# Reading the interface of a minibinder against an ANR family regulator

A tyrosine sits partway along one helix of our target, an ANR family transcriptional regulator from Enterobacterales. It offers a broad ring and a hydroxyl, with a valine, a lysine and an arginine nearby. Facing it is a helical minibinder of 65 residues.

Target: MSNLYYEEANHAVEMERQCHKVAEYAWTRAAQYAKNPKNKAYALGRALLNSKRHSLDERYWLLKLEGQRLHAEQKQKKAIADALQAYLCEEKVS

Starting binder: MSSEEVLARLSRSFRRALRAAGSSSRAVDRALVRFFRRATPRQASVLHEIFREEMRRSEERRRSQ

In silico complex, binder last:
């Protein structure tokens, strides 16, 4: 069977289970093979969806990293406070 | 190993993997999954630029044949 669109679309679905960024590339490629405008619009829509899902994953990763940084900052603030017990002041340590 | 050394080795490895994949879109996608799946956002940004450059180079070679 010579329907390259459906071959590429099935592959792109497989990539969705592995990596949203790669799935975005695969759906964009599938759209190039689409002769039917409805299939082309669908593939481009799936590419956009995977692009958005990838961005959400990156945001989650960055939020997790920020949480780790804040935890380390709290430990540093405690260490500084223990060293500066003599101070009577309002400080915002950052 | 420093973060810069890690990035340099990752970049070299990625370029090698893309060139080994050749023109097979399936092999390229498998290499992309291998590298992007574990990449930090910073690493992913660098890998994306490398991918764009390697695709541009591949297109130039194809046209010159």
């Amino acid at each position: 069977m010579s329907n390259l669109y459906y071959e590429e679309a099935n592959h792109a679905v497989e990539m969705e289970r592995q990596c949203h960024k790669v799935a975005e590339y695969a759906w964009t490629r599938a759209a190039q093979y689409a002769k039917n405008p409805k299939n082309k619009a669908y593939a481009l829509g799936r590419a956009l969806l995977n692009s958005k899902r990838h961005s959400l994953d990156e945001r989650y990763w960055l939020l997790k990293l920020e949480g780790q940084r804040l935890h380390a900052e709290q430990k540093q603030k405690k260490a500084i406070a223990d060293a500066l017990q003599a101070y009577l002041c309002e400080e915002k340590v950052s | 190993m420093s973060s810069e050394e890690v990035l340099a080795r990752l970049s070299r490895s990625f370029r090698r993997a893309l060139r080994a994949a050749g023109s097979s879109s399936r092999a390229v996608d498998r290499a992309l999954v291998r590298f992007f799946r574990r990449a930090t956002p910073r690493q992913a940004s660098v890998l994306h630029e490398i991918f764009r450059e390697e695709m541009r180079r591949s297109e130039e070679r194809r046209r010159s044949q």

All structures and binding effects here are computed, and would need experiments to confirm them.

At the start, the binder's second helix runs past target His11, Val22 and Arg29, while its third meets that tyrosine, Tyr25. Every substitution is made in the binder, and each design is compared with the parent, the best design so far.

## Pro25 and Phe32

Do proline in place of Ser25 and phenylalanine in place of Leu32 push affinity up or down?

Prediction: Down, and the model cannot place the binder reliably. In the parent, Ser25 rests against target Arg29, and Leu32 against target Val22 and Tyr25. Proline may disturb the helix, or the ring may crowd its neighbours.

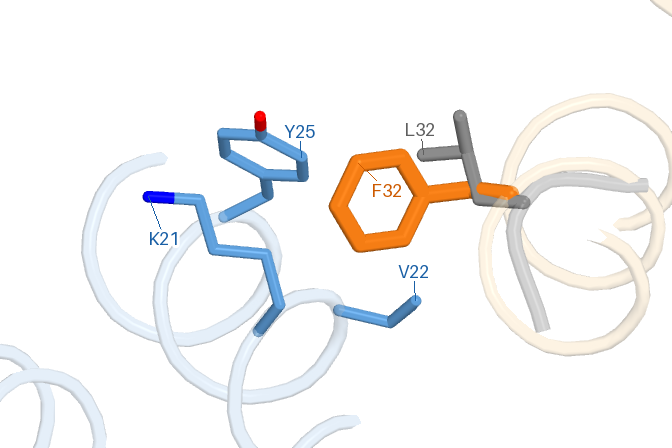
Phe32 (orange) replaces leucine (gray), overlaid on the parent's pose beside target Lys21, Val22 and Tyr25 (blue). Here and below, any dashes link polar atoms that lie close in one sampled model; a bond that most other predictions lack is treated as absent in the text.

## Ile29 and Gln32

With isoleucine in place of Asp29 and glutamine in place of Leu32, would binding get stronger?

Prediction: No, it would weaken sharply, leaving no dependable pose. Asp29 hydrogen-bonds to target His11, lies against Val22 and forms a salt bridge with Arg29. Isoleucine can make neither polar interaction, while glutamine brings an amide to a greasy contact.

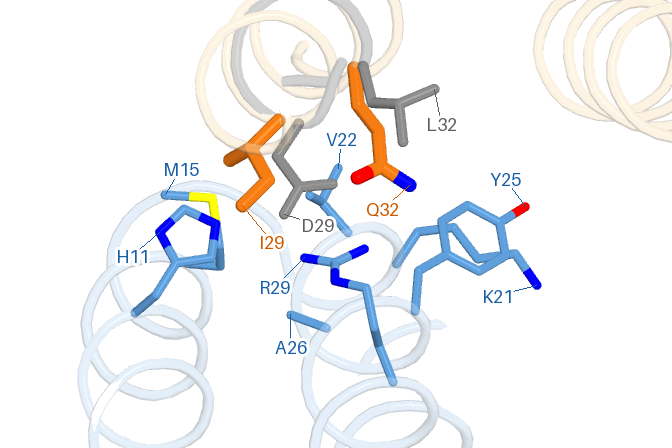
Ile29 and Gln32 overlaid on the parent's pose, near target His11, Val22, Tyr25 and Arg29.

## Gln32 and Leu51

Would skipping glutamine in place of Leu32, with leucine in place of Phe51, mean missing a better binder?

Prediction: No, binding declines and the pose becomes uncertain. Both original side chains lean on target Tyr25, so the pair may give its ring poorer nonpolar cover.

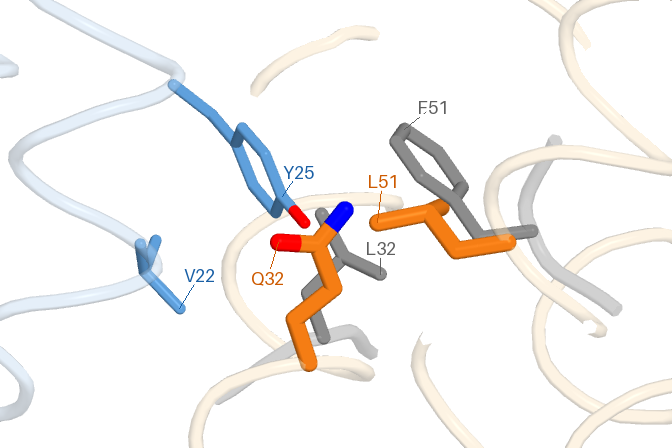
Gln32 and Leu51 with target Val22 and Tyr25.

## His29 and Met33

Which way does affinity move with histidine in place of Asp29 and methionine in place of Val33?

Prediction: Far down, with no trustworthy pose. Histidine lacks the negative charge that pairs with target Arg29. Methionine is also longer than the valine nestled against target Gln18 and Val22, so either could be responsible.

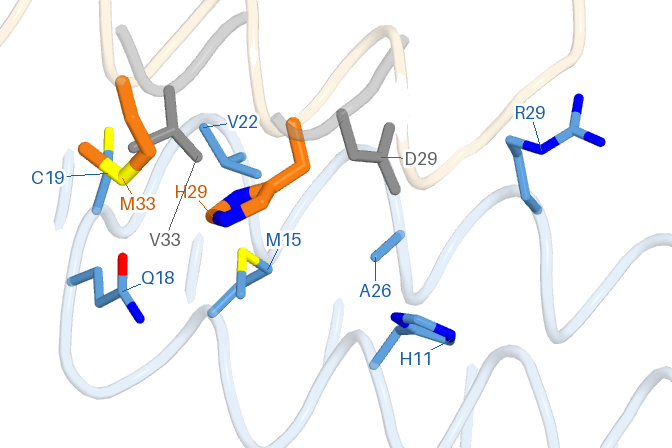
His29 and Met33 among target His11, Gln18, Val22 and Arg29.

## Tyr14 and Ala33

If the binder carried tyrosine in place of Phe14 and alanine in place of Val33, would it bind more tightly?

Prediction: No, more weakly, and its placement is unclear. Phe14, in the first helix, has no stable target contact. Alanine may leave a gap beside target Gln18 and Val22, though Tyr14 could also affect the fold.

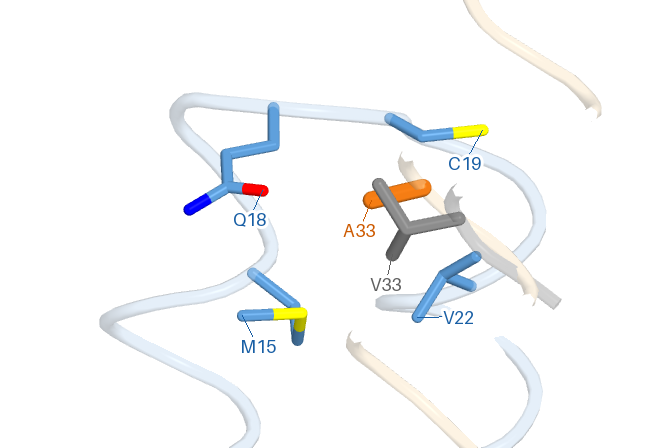
Ala33 with target Met15, Gln18, Cys19 and Val22.

## Gln26

Would we overlook a better binder by dropping glutamine in place of Arg26?

Prediction: No, binding falls and no clear pose emerges. Arg26 forms a salt bridge with target Glu8 and lies along His11. Losing those contacts may outweigh any relief from repulsion by target Arg29.

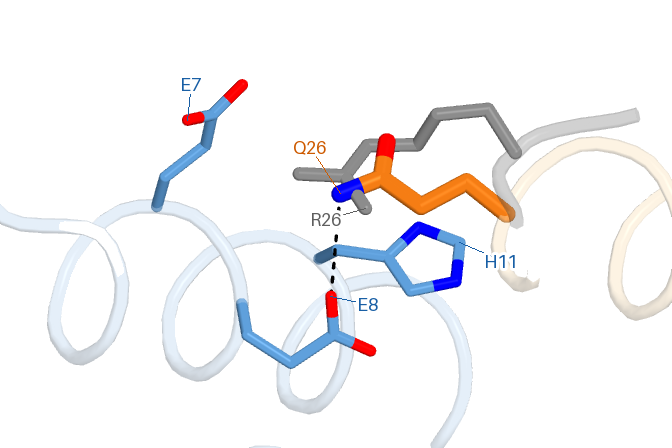
Gln26 near target Glu7, Glu8 and His11.

## Glu37

Does glutamate in place of Arg37 raise or lower affinity?

Prediction: It lowers it, and the pose is unresolved. Arg37, in the second helix, only grazes target Gln18, so direct contacts do not explain the cost of this charge reversal.

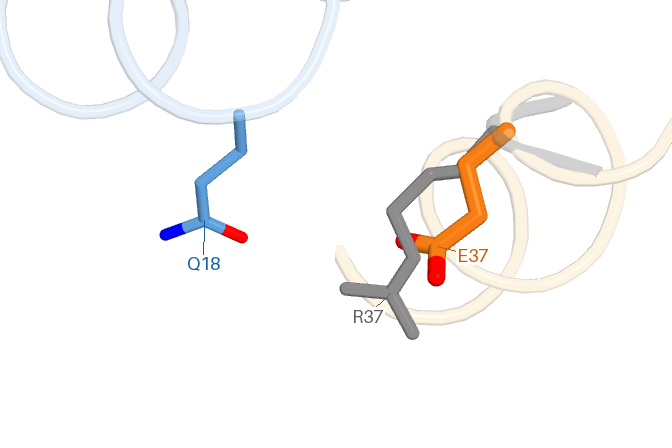
Glu37 beside target Gln18.

## His29 and Asn41

Would histidine in place of Asp29 and asparagine in place of Pro41 strengthen binding?

Prediction: No, it would become much weaker, without a reliable pose. Pro41 starts the third helix and sits against target Glu58, Trp61 and Leu62. Asparagine probably suits that largely nonpolar patch less well, but the loss of Asp29 could itself explain the drop.

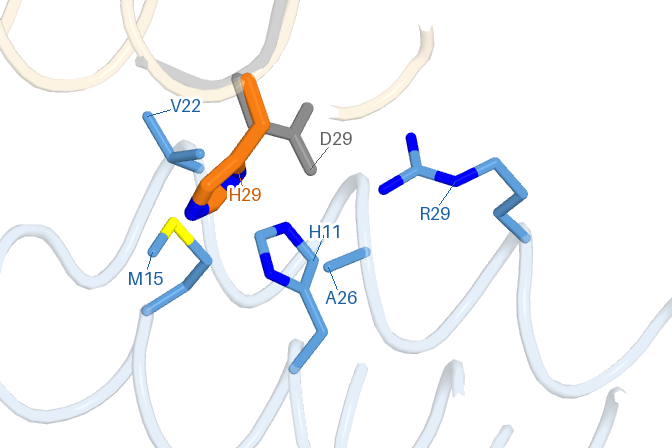
His29 overlaid on the parent's pose, near target His11, Val22 and Arg29.

## Glu29

Is glutamate in place of Asp29 an improvement we would be sorry to miss?

Prediction: No, binding declines, and the model settles on no pose. The charge is preserved, but the side chain is one carbon longer. Reaching both target His11 and Arg29 seems to depend on length as well as charge.

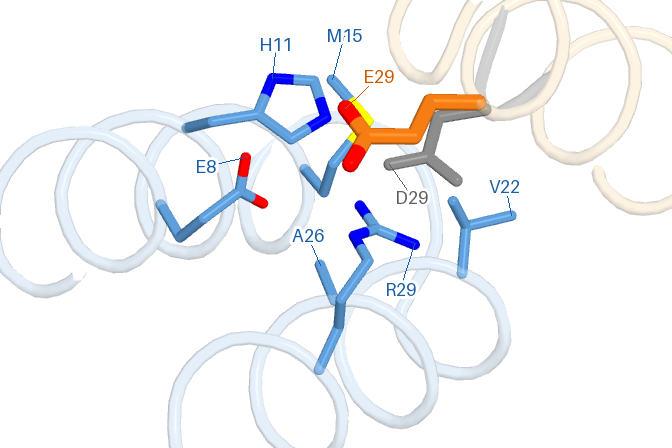
Glu29 overlaid on the parent's pose, near target Glu8, His11 and Arg29.

## Tyr54

Does tyrosine in place of Glu54 send affinity up or down?

Prediction: Up, and this design becomes the parent. Neither side chain at this third-helix position keeps contact with the target. Binder Phe36 does gain packing against target Tyr25, so the benefit may be indirect.

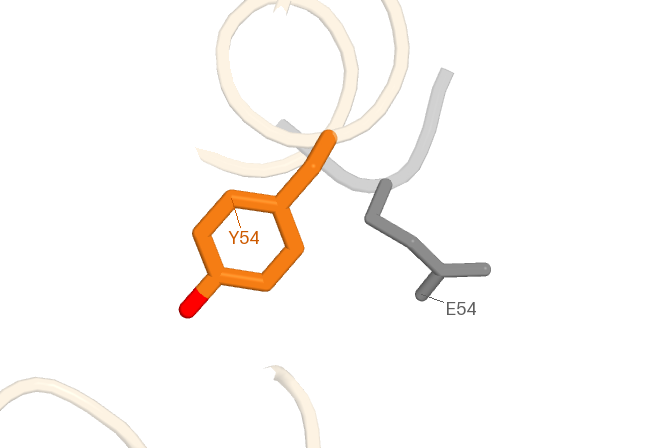
Tyr54, with no target residue close enough to draw.

## Ile15 and Glu48

Would binding strengthen with isoleucine in place of Arg15 and glutamate in place of His48?

Prediction: Yes, and both carry forward. His48 was hydrogen-bonded to target Tyr25. Glu48 instead packs against target Lys21 and forms a salt bridge with it, despite the nearby negative charge of target Glu58. That pairing is a plausible explanation, although Ile15, which like Arg15 stays off the interface, may contribute.

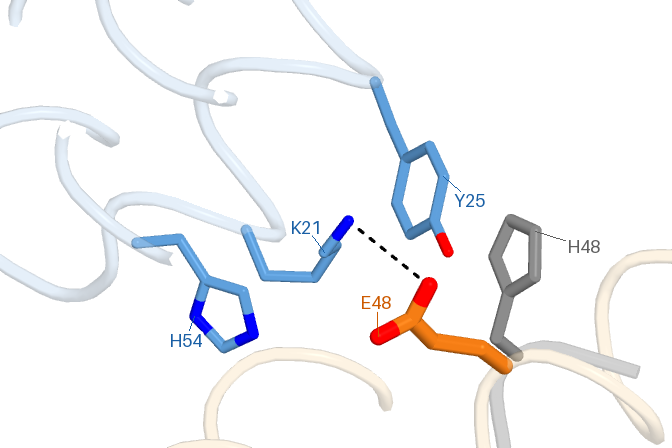
Glu48 with target Lys21, Tyr25 and His54.

## Lys26 and Ile48

Would passing over lysine in place of Arg26 and isoleucine in place of Glu48 cost us a better binder?

Prediction: No, binding drops steeply and the pose is lost in uncertainty. Isoleucine cannot pair with target Lys21. Lysine stays positive, but lacks the flat tip that may help arginine fit beside target Glu8 and His11.

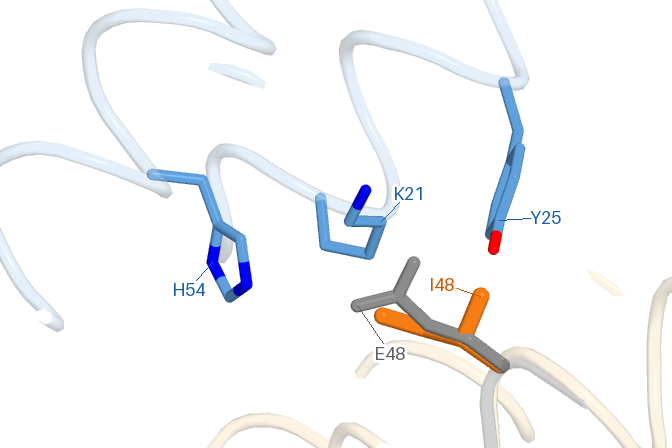
Ile48 overlaid on the parent's pose, near target Lys21, Tyr25 and His54.

## Ala45 and Gln58

Where does affinity go with alanine in place of Ser45 and glutamine in place of Ser58?

Prediction: Neither up nor down, it seems, so the parent stays. These third-helix positions make no lasting target contact before or after, which fits their tolerance of these mild changes.

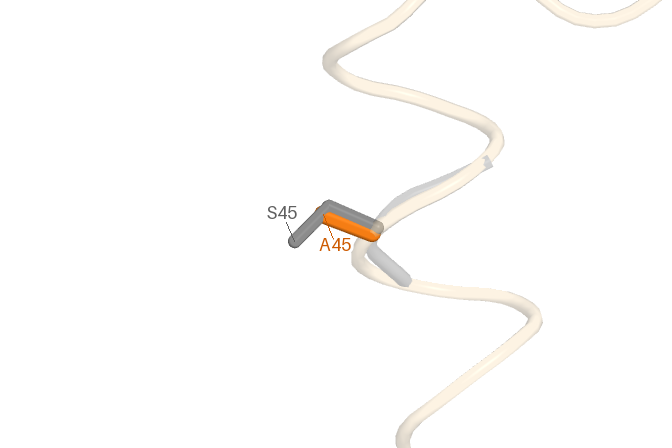
Ala45, with no target residue within drawing distance.

## Tyr28 and Ala32

If the binder had tyrosine in place of Val28 and alanine in place of Leu32, would it hold on more strongly?

Prediction: Yes, and this is the new parent. Tyr28 brushes target Arg29, where valine made no steady contact. Ala32 gives up leucine's packing and only skims target Val22.

Elsewhere, binder Val33 and Phe36 now reach target Cys19, and Ser25 hydrogen-bonds to target Glu8. Arg26 loses its Glu8 salt bridge but escapes the repulsion from target Arg29. A smaller residue at 32 may let the helix settle differently, though neither substitution is tested alone.

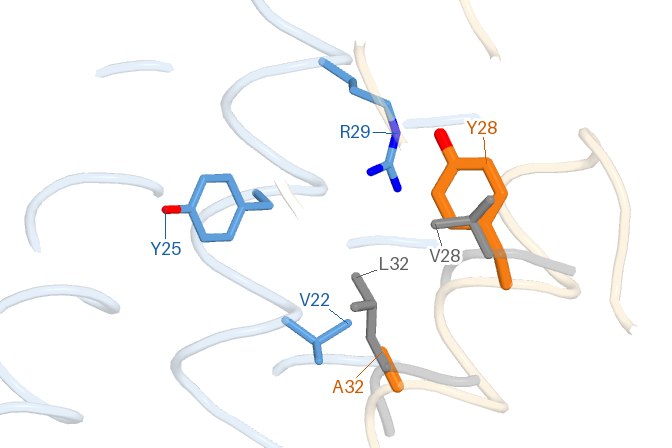
Tyr28 and Ala32 with target Val22, Tyr25 and Arg29.

## Asp59

Would leaving out aspartate in place of Glu59 mean missing a gain?

Prediction: No, binding is far weaker. Glu59, late in the third helix, hydrogen-bonds to target Tyr33. Aspartate appears too short and merely grazes target Gln32. The binder's Ser25 also loses its bond to target Glu8, and Phe36 its contact with target Cys19, suggesting a wider shift.

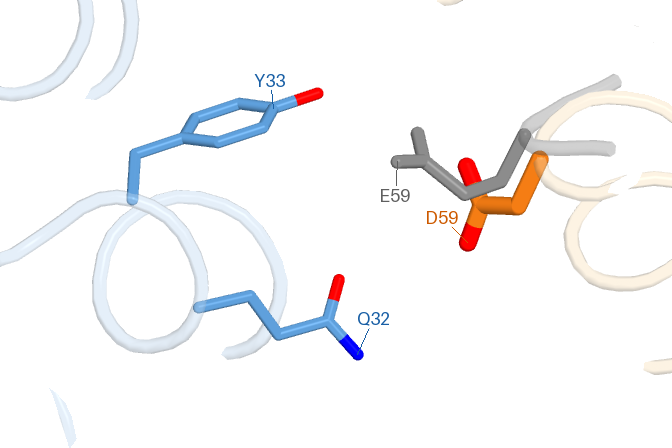
Asp59 near target Gln32 and Tyr33.

## Ser26 and Ile29

Do serine in place of Arg26 and isoleucine in place of Asp29 move affinity up or down?

Prediction: Sharply down, with no credible pose. In this parent, Arg26 hydrogen-bonds to the backbone of target Glu7 and lies against His11. Serine probably cannot reach that far, and isoleucine removes Asp29's polar links to target His11 and Arg29.

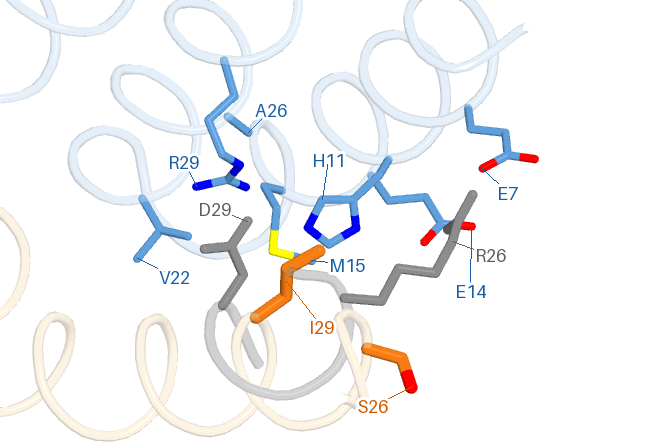
Ser26 and Ile29 overlaid on the parent's pose, near target Glu7, His11 and Arg29.

## Lys25 and Thr26

Would lysine in place of Ser25 and threonine in place of Arg26 tighten binding?

Prediction: No, they would weaken it greatly. Lys25 packs against target Tyr33 and hydrogen-bonds to it, replacing serine's contacts with target Glu8 and Arg29. Thr26 loses the bond to target Glu7 and hardly reaches His11. The new contact apparently cannot repay those losses.

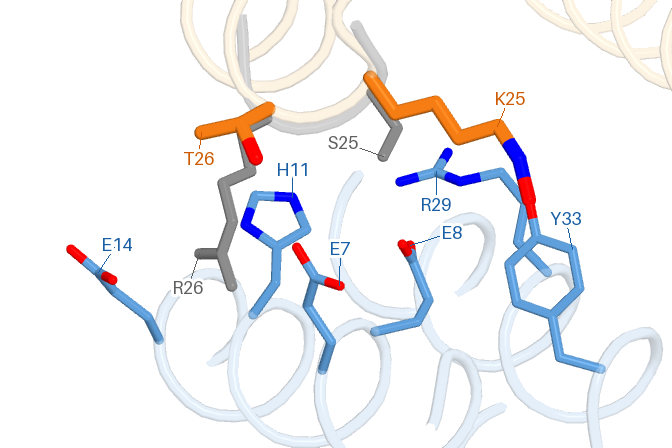
Lys25 and Thr26 with target Glu7, Glu8, His11, Arg29 and Tyr33.

## Leu29

Would setting aside leucine in place of Asp29 lose us a better binder?

Prediction: No, binding falls a long way. Leucine nestles against target His11, Met15, Val22 and Ala26, and binder Tyr28 gains a hydrogen bond to target Arg29. But aspartate's hydrogen bond and salt bridge are gone, and extra packing seems a poor exchange for them.

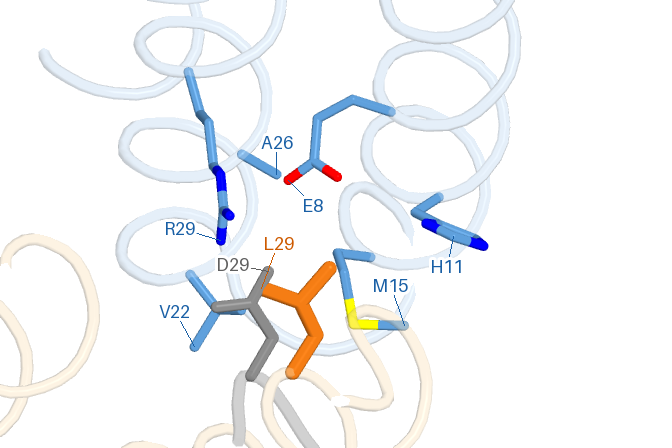
Leu29 among target His11, Met15, Val22, Ala26 and Arg29.

## What this target wants

The best design carries Ile15, Tyr28, Ala32, Glu48 and Tyr54. It is predicted to bind far better than the start, with a confidently modelled interface.

Final binder: MSSEEVLARLSRSFIRALRAAGSSSRAYDRAAVRFFRRATPRQASVLEEIFREYMRRSEERRRSQ

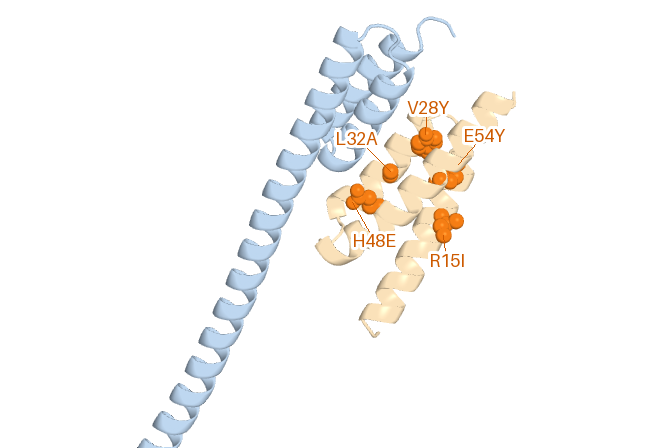
The final complex, with the target pale blue, the binder pale orange and the changed side chains as orange spheres.

The predictions favor a precise polar fit around target His11. Binder position 29 wants aspartate, linking His11 and Arg29, and every replacement tried fares worse, even glutamate. Arginine is preferred at 26. In the final model, Ser25 bonds to target Glu8 and Arg30 pairs with target Glu14.

In the middle, the predictions favor alanine at 32 together with tyrosine at 28, while binder Val33 and Phe36 pack around target Cys19. Binder Thr40 and Pro41 cover target Trp61.

Along the third helix, Glu48 pairs with target Lys21 and joins Phe51, Arg52 and Met55 around target Tyr25. Position 59 favors glutamate, long enough to reach target Tyr33, and tyrosine is favored over glutamate at 54 despite making no steady contact.

The computed results argue against shortening Glu59, reversing the charge of Arg37, or trading the polar bonds of Asp29 for hydrophobic bulk.